The starting design is a 122-residue nanobody modelled against a TfoX N-terminal domain-containing protein from Actinomycetes.

Target sequence: MTARVAPDPAQAELLDRLRSALEDRHPREVRMFGGISFMIDGRMIAAARRHGELLLRIDPANSERLLGEPFAQPARMGPSRTMERSWIAVNPEGLTGQRLIEWLAQALSFHAAQASLREQHSPVEQ

Starting design: QVQLQESGGGLVQPGGSLRLSCSASGSSISDADLGWYRQALGKQRELVANIDVDGGLEYIDSVKGRFTISRDNAKNMVYLQMNSLKPEDTAVYFCNAKIAPPLDLNNVRDYWGQGTQVTVSS

Predicted structure:
């Protein structure tokens, strides 16, 4: 039995919103690096980080445009590293209303494109 | 390639204290989740304590209040202060680092030390 620190209120709220938004995808939740990551097909779609920060992976071709959105910035891992350009962090202020769903659509679109690419390179049985 | 080396194990009487150290080389631990695990003879390796990149702490119930994990990113070190030791704490203690190079959360790697023996004799 592992005792752990409970999520702060903002993290808990984002976590609940992510669970609702992704329930049809049946994601696996994985705790790592201070957040709760939502995994689909073994790949991270989004994470609820401390203080309600959303972490998500998007198509790197859209990175410059998406980083221009309010409250969005390059994701960081701990105190010393900026994550690779396809990783974006969004503050809670940027997630009000339909903004969360719009951000998730970016991550899900990238995920779907990657899944299609893998199918094209795998043997097809029929 | 990250290498981890534990030290500070030994023989101690019940109620005593030990401080375990883990030295990392080959890469900075600043962006790692760090932990201590233990394996008693004939048992599976179990988590003891974890400290994440933001300083968030986790302990198993049997050591909470007695053990303290800490990290010194500048020295590339992680520590386990063990107080009020009991015979059931007897085990080999392993240092662990989880790293996502190059910041790819789909490619998390686990690194392990060789282990240091802690023996608490009744």
């Amino acid at each position: 039995m592992t005792a752990r620190v409970a999520p702060d209120p903002a993290q808990a709220e984002l976590l609940d919103r992510l669970r609702s938004a992704l329930e049809d995808r049946h994601p696996r939740e994985v705790r790592m690096f201070g957040g709760i990551s939502f995994m689909i097909d073994g790949r991270m779609i989004a994470a609820a980080r401390r203080h309600g920060e959303l972490l998500l992976r998007i198509d790197p071709a859209n990175s410059e445009r998406l980083l221009g959105e309010p409250f969005a910035q390059p994701a960081r891992m701990g105190p010393s590293r900026t994550m690779e350009r396809s990783w974006i962090a969004v503050n809670p202020e940027g997630l009000t209303g339909q903004r969360l769903i719009e951000w998730l659509a970016q991550a899900l679109s990238f995920h779907a494109a990657q899944a299609s690419l893998r199918e094209q390179h795998s043997p097809v049985e029929q | 390639q990250v290498q981890l080396q534990e030290s500070g194990g030994g023989l101690v009487q019940p109620g005593g204290s030990l401080r375990l150290s883990c030295s990392a080389s080959g890469s900075s631990i600043s962006d790692a989740d760090l932990g201590w695990y233990r394996q008693a003879l004939g048992k599976q390796r179990e988590l003891v304590a974890n400290i994440d990149v933001d300083g968030g702490l986790e302990y198993i119930d049997s050591v909470k209040g007695r053990f303290t994990i800490s990290r010194d990113n500048a020295k590339n070190m992680v520590y386990l202060q063990m107080n009020s030791l009991k015979p059931e704490d007897t085990a080999v203690y392993f240092c662990n680092a989880k790293i996502a190079p190059p910041l790819d959360l789909n490619n998390v790697r686990d690194y392990w030390g060789q282990g240091t023996q802690v023996t608490v004799s009744s």

Residues are numbered sequentially along each chain, not by an antibody scheme. All structures and outcomes here are computed, and none has been confirmed by experiment.

All three binder CDR loops meet at target F33, an aromatic loop residue touched by D33 in CDR1, V53 in CDR2, and A100, L105 and V108 in CDR3. Binder L105 also lies against target M44, M77, M83 and W87. Around this hydrophobic centre, binder D31 forms a salt bridge with target R81, while binder D52 and D54 pair with target R50. Each trial mutates the best design so far, called the parent sequence, and is compared with it.

## Trial 1: S30G

If S30G is applied to the binder, predicted binding stays about flat. This CDR1 position only grazes target P79 as either serine or glycine, so the hydroxyl appears to contribute little. The parent sequence is unchanged.

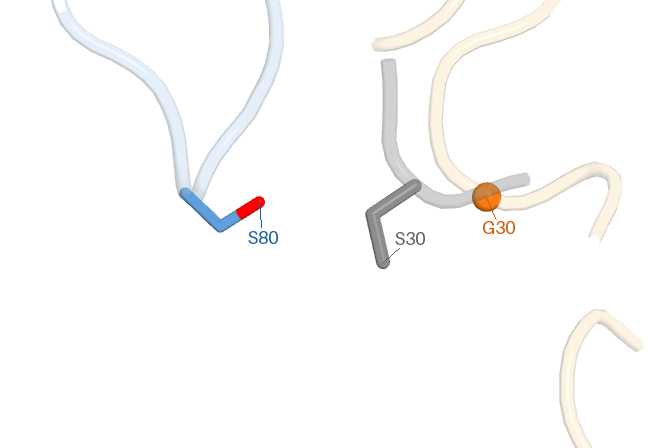
S30G near target S80, with the old side chain in gray, the new in orange and the target in blue. In every panel, a dashed line is a polar contact in that particular model; the text follows the consensus of the predictions, so the two can differ.

## Trial 2: V53W

With V53W, the binder is predicted to bind much as before. In CDR2, valine rests against target F33 and G78. Tryptophan keeps those contacts, reaches target P79 and hydrogen-bonds to the backbone of target F33. The extra contacts bring no clear benefit, and valine stays.

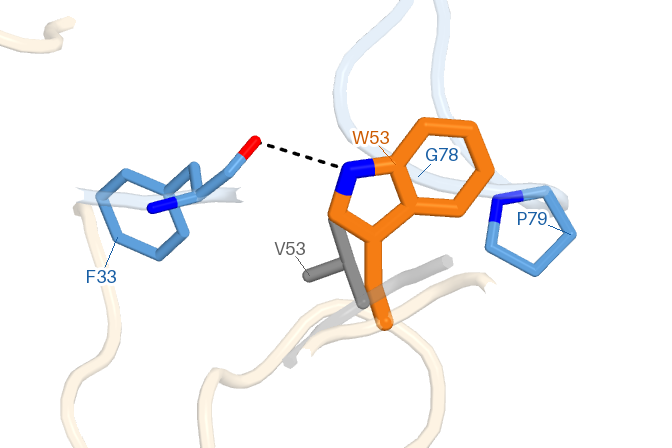
V53W with target F33, G78 and P79.

## Trial 3: D33G

D33G against the parent sequence: weaker predicted binding. Binder D33 lies against target F33 and hydrogen-bonds to its backbone, whereas the glycine variant cannot be placed reliably. Losing the side chain plausibly removes an anchor and loosens CDR1. The mutation is dropped.

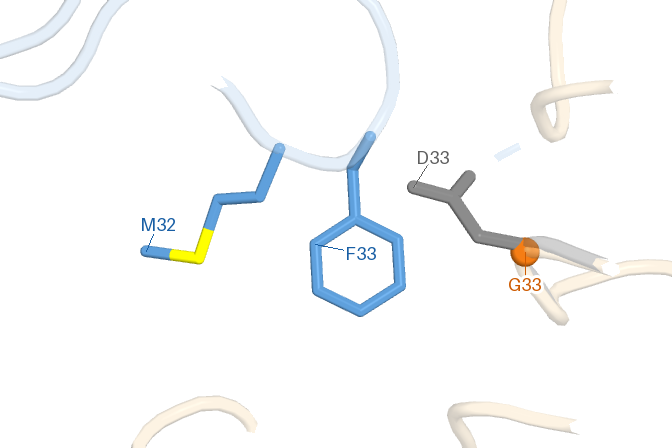
D33G laid onto the earlier design's pose, with target M32 and F33.

## Trial 4: N106D

Relative to the parent sequence, N106D strengthens the modelled association. In CDR3, asparagine contacts target R43 and hydrogen-bonds to the backbone of target M44. Aspartate, almost identical in shape, preserves both interactions and adds a salt bridge to target R57. The gain probably comes from adding a complementary charge without disturbing the fit. N106D is carried forward.

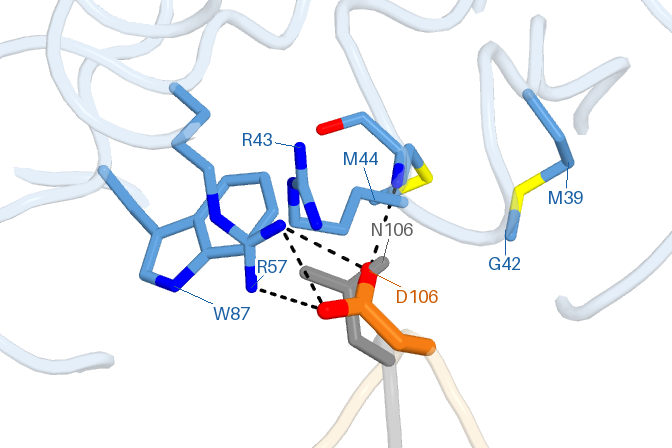
N106D with target R43, M44 and R57.

## Trial 5: D33F

Introduced into the parent sequence, D33F produces a loss in predicted binding. A phenyl ring cannot reproduce the aspartate's hydrogen bond to the backbone of target F33. That may be the cause, although the variant has no dependable placement to inspect. Binder D33 stays.

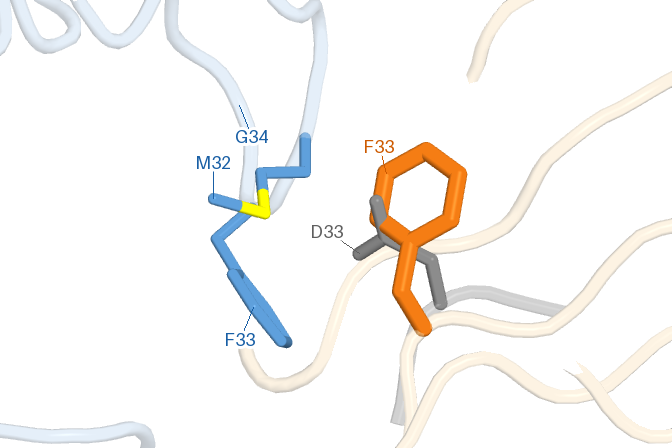
Binder mutation D33F with target M32, F33 and G34.

## Trial 6: D31E, L105D and V108Y

If D31E, L105D and V108Y are applied together, binding is expected to go down. In the parent sequence, D31 hydrogen-bonds to target S80, L105 nestles among target M44, M77, M83 and W87, and V108 touches target M32 and F33. How the variant sits is uncertain. A charge in leucine's hydrophobic surroundings is a reasonable suspect, but the mutations are not tested separately. None is kept.

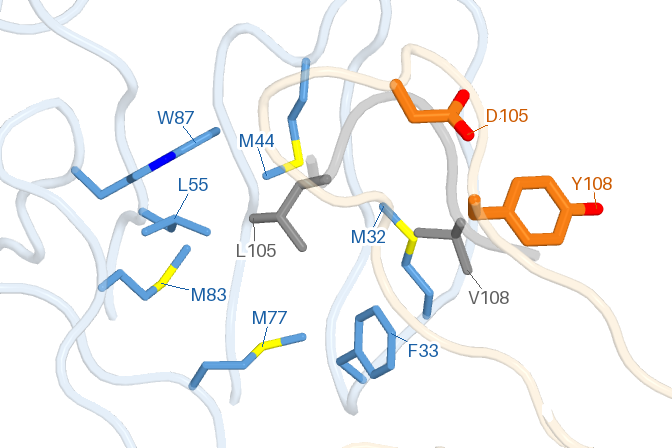
L105D and V108Y laid onto the earlier design's pose, with target M32, F33, M44, M77, M83 and W87.

## Trial 7: E58D

Carrying E58D, the binder is predicted to engage the target about as readily as before. In CDR2, glutamate touches target R4 and V5 and forms a salt bridge with that arginine. The shorter aspartate still touches V5 but pairs with target R50 instead. The exchange of partners seems roughly even, and E58 is retained.

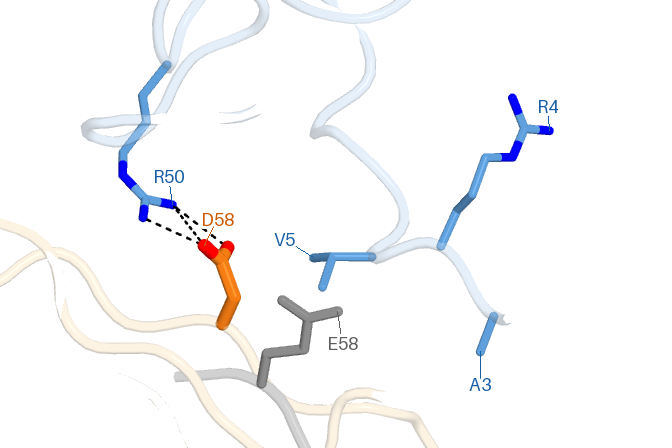
E58D with target R4, V5 and R50.

## Trial 8: D33Y

D33Y versus the parent sequence: weaker computed binding. The aspartate's backbone hydrogen bond with target F33 gives way to a model with no trustworthy binding geometry. Since glycine, phenylalanine and tyrosine all fall short, the site seems to suit a compact hydrogen-bond acceptor. The mutation is discarded.

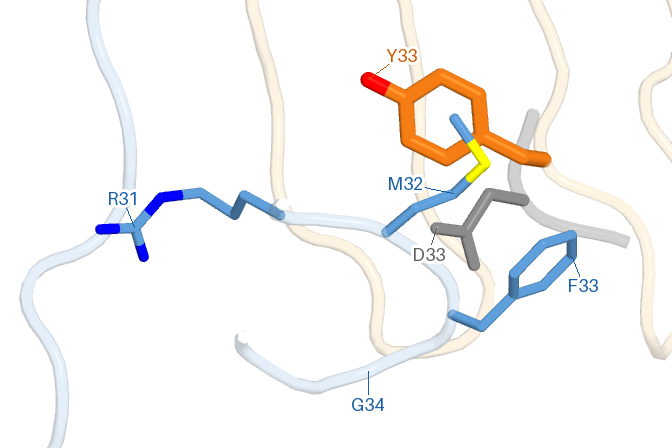
D33Y with target R31, M32, F33 and G34.

## Trial 9: D52Y

Relative to the parent sequence, D52Y leaves the predicted association about the same. Binder D52 touches target G34 and pairs with target R50. Tyrosine gives up the salt bridge but lies along target R31, F33 and G34, while binder D106 gains a salt bridge to target R43. These changes may offset one another, and D52 stays.

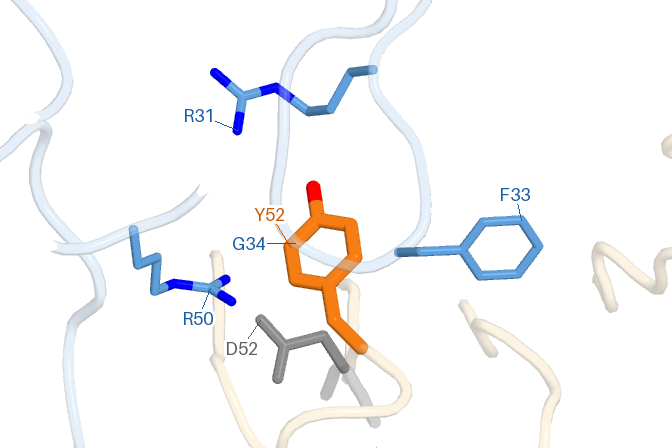
D52Y with target R31, F33, G34 and R50.

## Trial 10: A32L and G56S

Introduced together, A32L and G56S produce a loss in modelled binding. Binder A32 has no consistent target contact, G56 only brushes target R50, and the variant cannot be positioned with confidence. The contacts do not explain the loss, though either mutation might alter its loop's shape. Neither is kept.

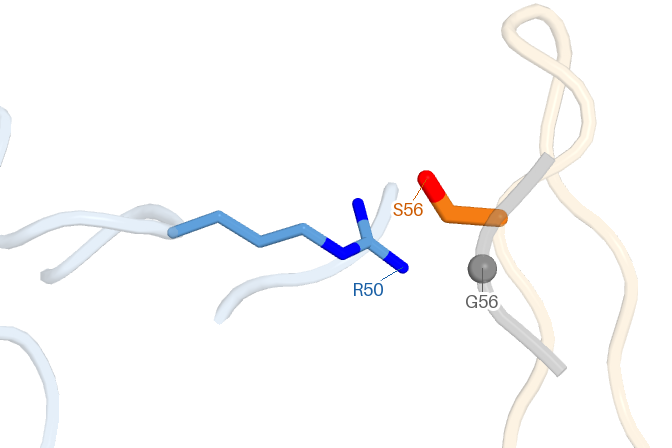
G56S with target R50.

## Trial 11: D106P

If D106P is applied, predicted binding falls sharply. Binder D106 contacts target R43, hydrogen-bonds to the backbone of target M44 and pairs with target R57. Proline has no carboxylate or backbone NH and restricts the loop, so it may spoil both chemistry and shape. No reliable arrangement emerges for the variant, and D106 remains.

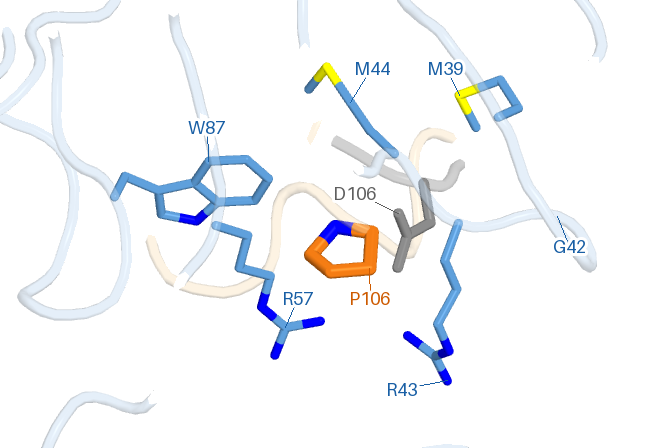
D106P with target R43, M44 and R57.

## Trial 12: D54W

With D54W, the binder is predicted to bind far more readily. Although D54 pairs with target R50 in the starting design, it has no steady partner in the parent sequence. Tryptophan spreads across target loop residues R76, G78 and P79 and hydrogen-bonds to the backbone of target F33. Binder V53 also gains contact with target M77.

An indole offers a broad face to glycine and proline surfaces, along with an NH donor, which likely turns an underused position into an anchor. D54W joins N106D in the parent sequence.

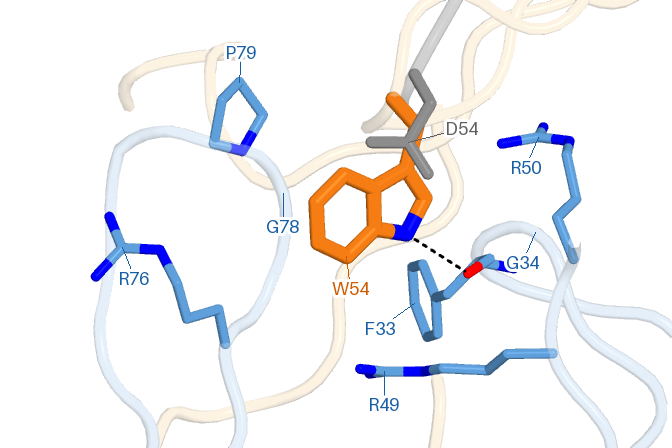
D54W with target F33, R76, G78 and P79.

## Trial 13: V53T

V53T against the parent sequence: weaker predicted binding. Valine touches target F33, M77 and G78, while threonine retains only F33. The two are similar in size, so the loss suggests that a hydroxyl suits this nonpolar patch less well than a methyl. That also fits the earlier tolerance of tryptophan. V53T is dropped.

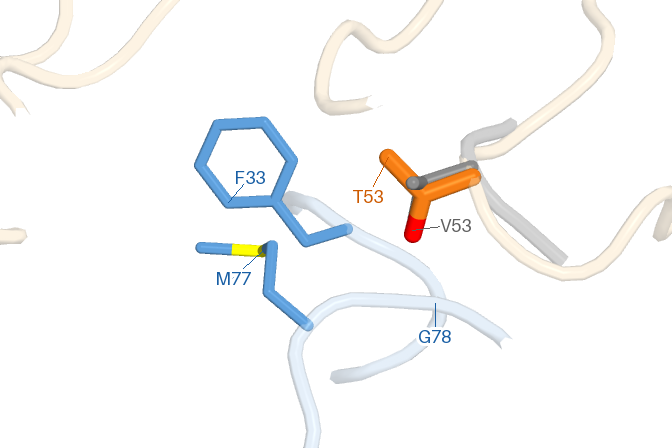
V53T with target F33, M77 and G78.

## Trial 14: V53P and L103D

Relative to the parent sequence, V53P with L103D strengthens the computed association. Proline keeps valine's nonpolar contacts with target F33 and M77, though not G78. In CDR3, L103 touches only target E84. Aspartate there forms a salt bridge with target R81, contacts target M83 and E84, and makes hydrogen bonds involving backbone atoms with target E84 and W87.

Elsewhere, binder W54 settles against target F33 and R49, losing its contact with target R76 and its hydrogen bond to the F33 backbone. Binder A100 loses contact with target F33. The new polar network may outweigh the like charge of nearby target E84, but neither mutation can be credited alone. Both are carried forward.

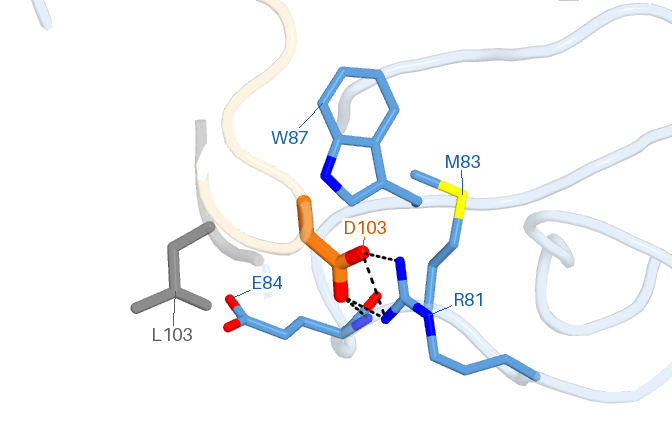
L103D with target R81, M83, E84 and W87.

## Trial 15: D31F and D103S

Introduced into the parent sequence, D31F and D103S produce a loss in predicted binding. Both aspartates form salt bridges with target R81. Phenylalanine merely rests against that arginine and loses target M77, while serine keeps only a contact with target E84. Removing the charge pairing is a plausible cause, though each mutation's share is unknown and binder L105 also loses contact with target F33. Both aspartates stay.

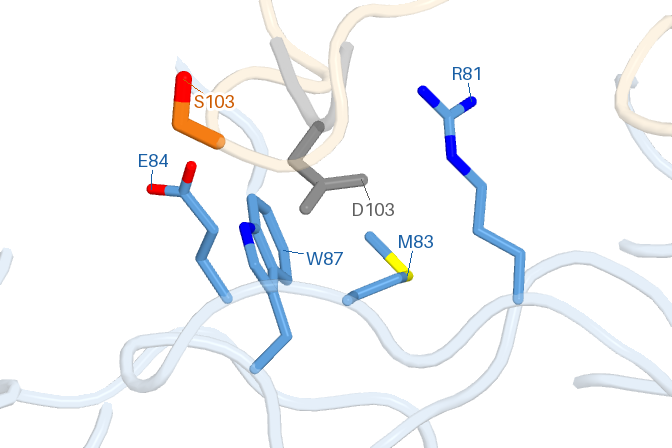
D103S with target R81, M83, E84 and W87.

## Trial 16: D52Q and W54Y

If D52Q and W54Y are applied, binding is expected to drop steeply. Glutamine still touches target F33 and G34 but lacks the salt bridge to target R50. Tyrosine stays against target M77, G78 and P79, but loses tryptophan's contacts with target F33 and R49 and its current hydrogen bond to the backbone of target G78.

Because D52Y gives up the same salt bridge at no clear cost, suspicion leans toward W54Y. That comparison involves another residue and an earlier parent sequence, however, so it does not isolate the cause. Neither mutation is kept.

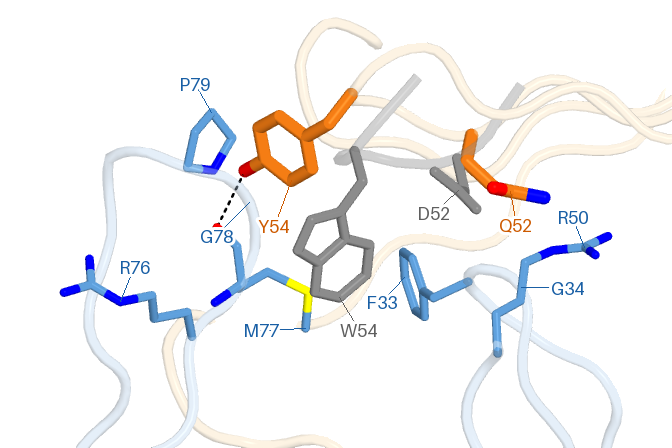
W54Y and D52Q with target F33, G34, R50, M77, G78 and P79.

## Trial 17: L57T, K98R and P102G

With L57T, K98R and P102G, the binder is predicted to bind more readily. Position 57 skims target R50 and now also V5, position 98 skims target F33 and now also R31, and G102 brushes target E84 where proline has no steady contact. Binder W54 trades target F33 for R76, binder A100 regains target F33, and binder V108 loses target M32.

Such light contacts and small exchanges do not explain the gain, which might reflect an adjustment of the loops. All three mutations are kept as a group.

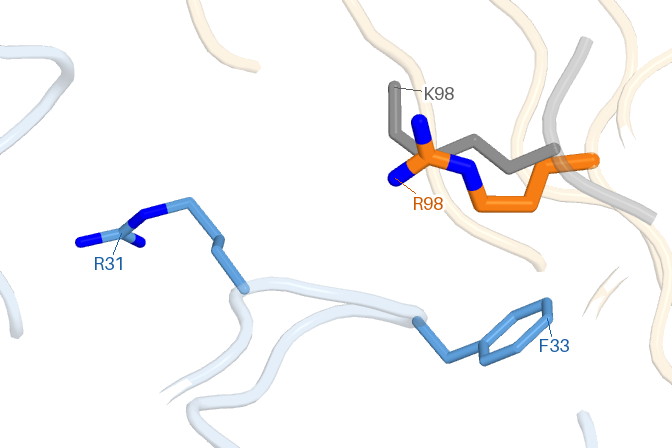
K98R with target R31 and F33.

## What this target wants from a binder

The best design overall comes from trial 17 and carries V53P, D54W, L57T, K98R, P102G, L103D and N106D. Its interface is modelled with confidence, and its predicted binding is far better than that of the starting design.

Final design: QVQLQESGGGLVQPGGSLRLSCSASGSSISDADLGWYRQALGKQRELVANIDPWGGTEYIDSVKGRFTISRDNAKNMVYLQMNSLKPEDTAVYFCNARIAPGDDLDNVRDYWGQGTQVTVSS

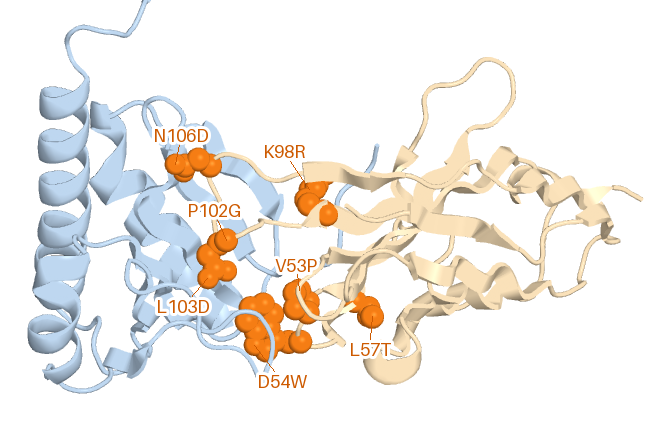
The whole final complex, with the target in pale blue, the binder in pale orange and side chains that differ from the start as orange spheres.

The predictions favor a largely nonpolar centre around target F33, formed by binder P53, A100, L105 and V108, with binder D33 hydrogen-bonding to the target backbone. Beside it they favor tryptophan at binder position 54, covering the target loop from R76 to P79. Around the edge they favor acidic side chains facing arginines: binder D106 with target R57, and binder D31 and D103 with target R81. The evidence is most direct for binder D33, W54 and D106, each tested by single mutations, while positions 30, 52 and 58 tolerate the single changes tried.

On the binder, the predictions argue against glycine or an aromatic ring at 33, threonine at 53 and proline at 106. With less certainty, because these mutations come in groups, they also discourage placing a charge at 105, removing the acids at 31 and 103, combining D52Q with W54Y, and enlarging positions 32 and 56 together.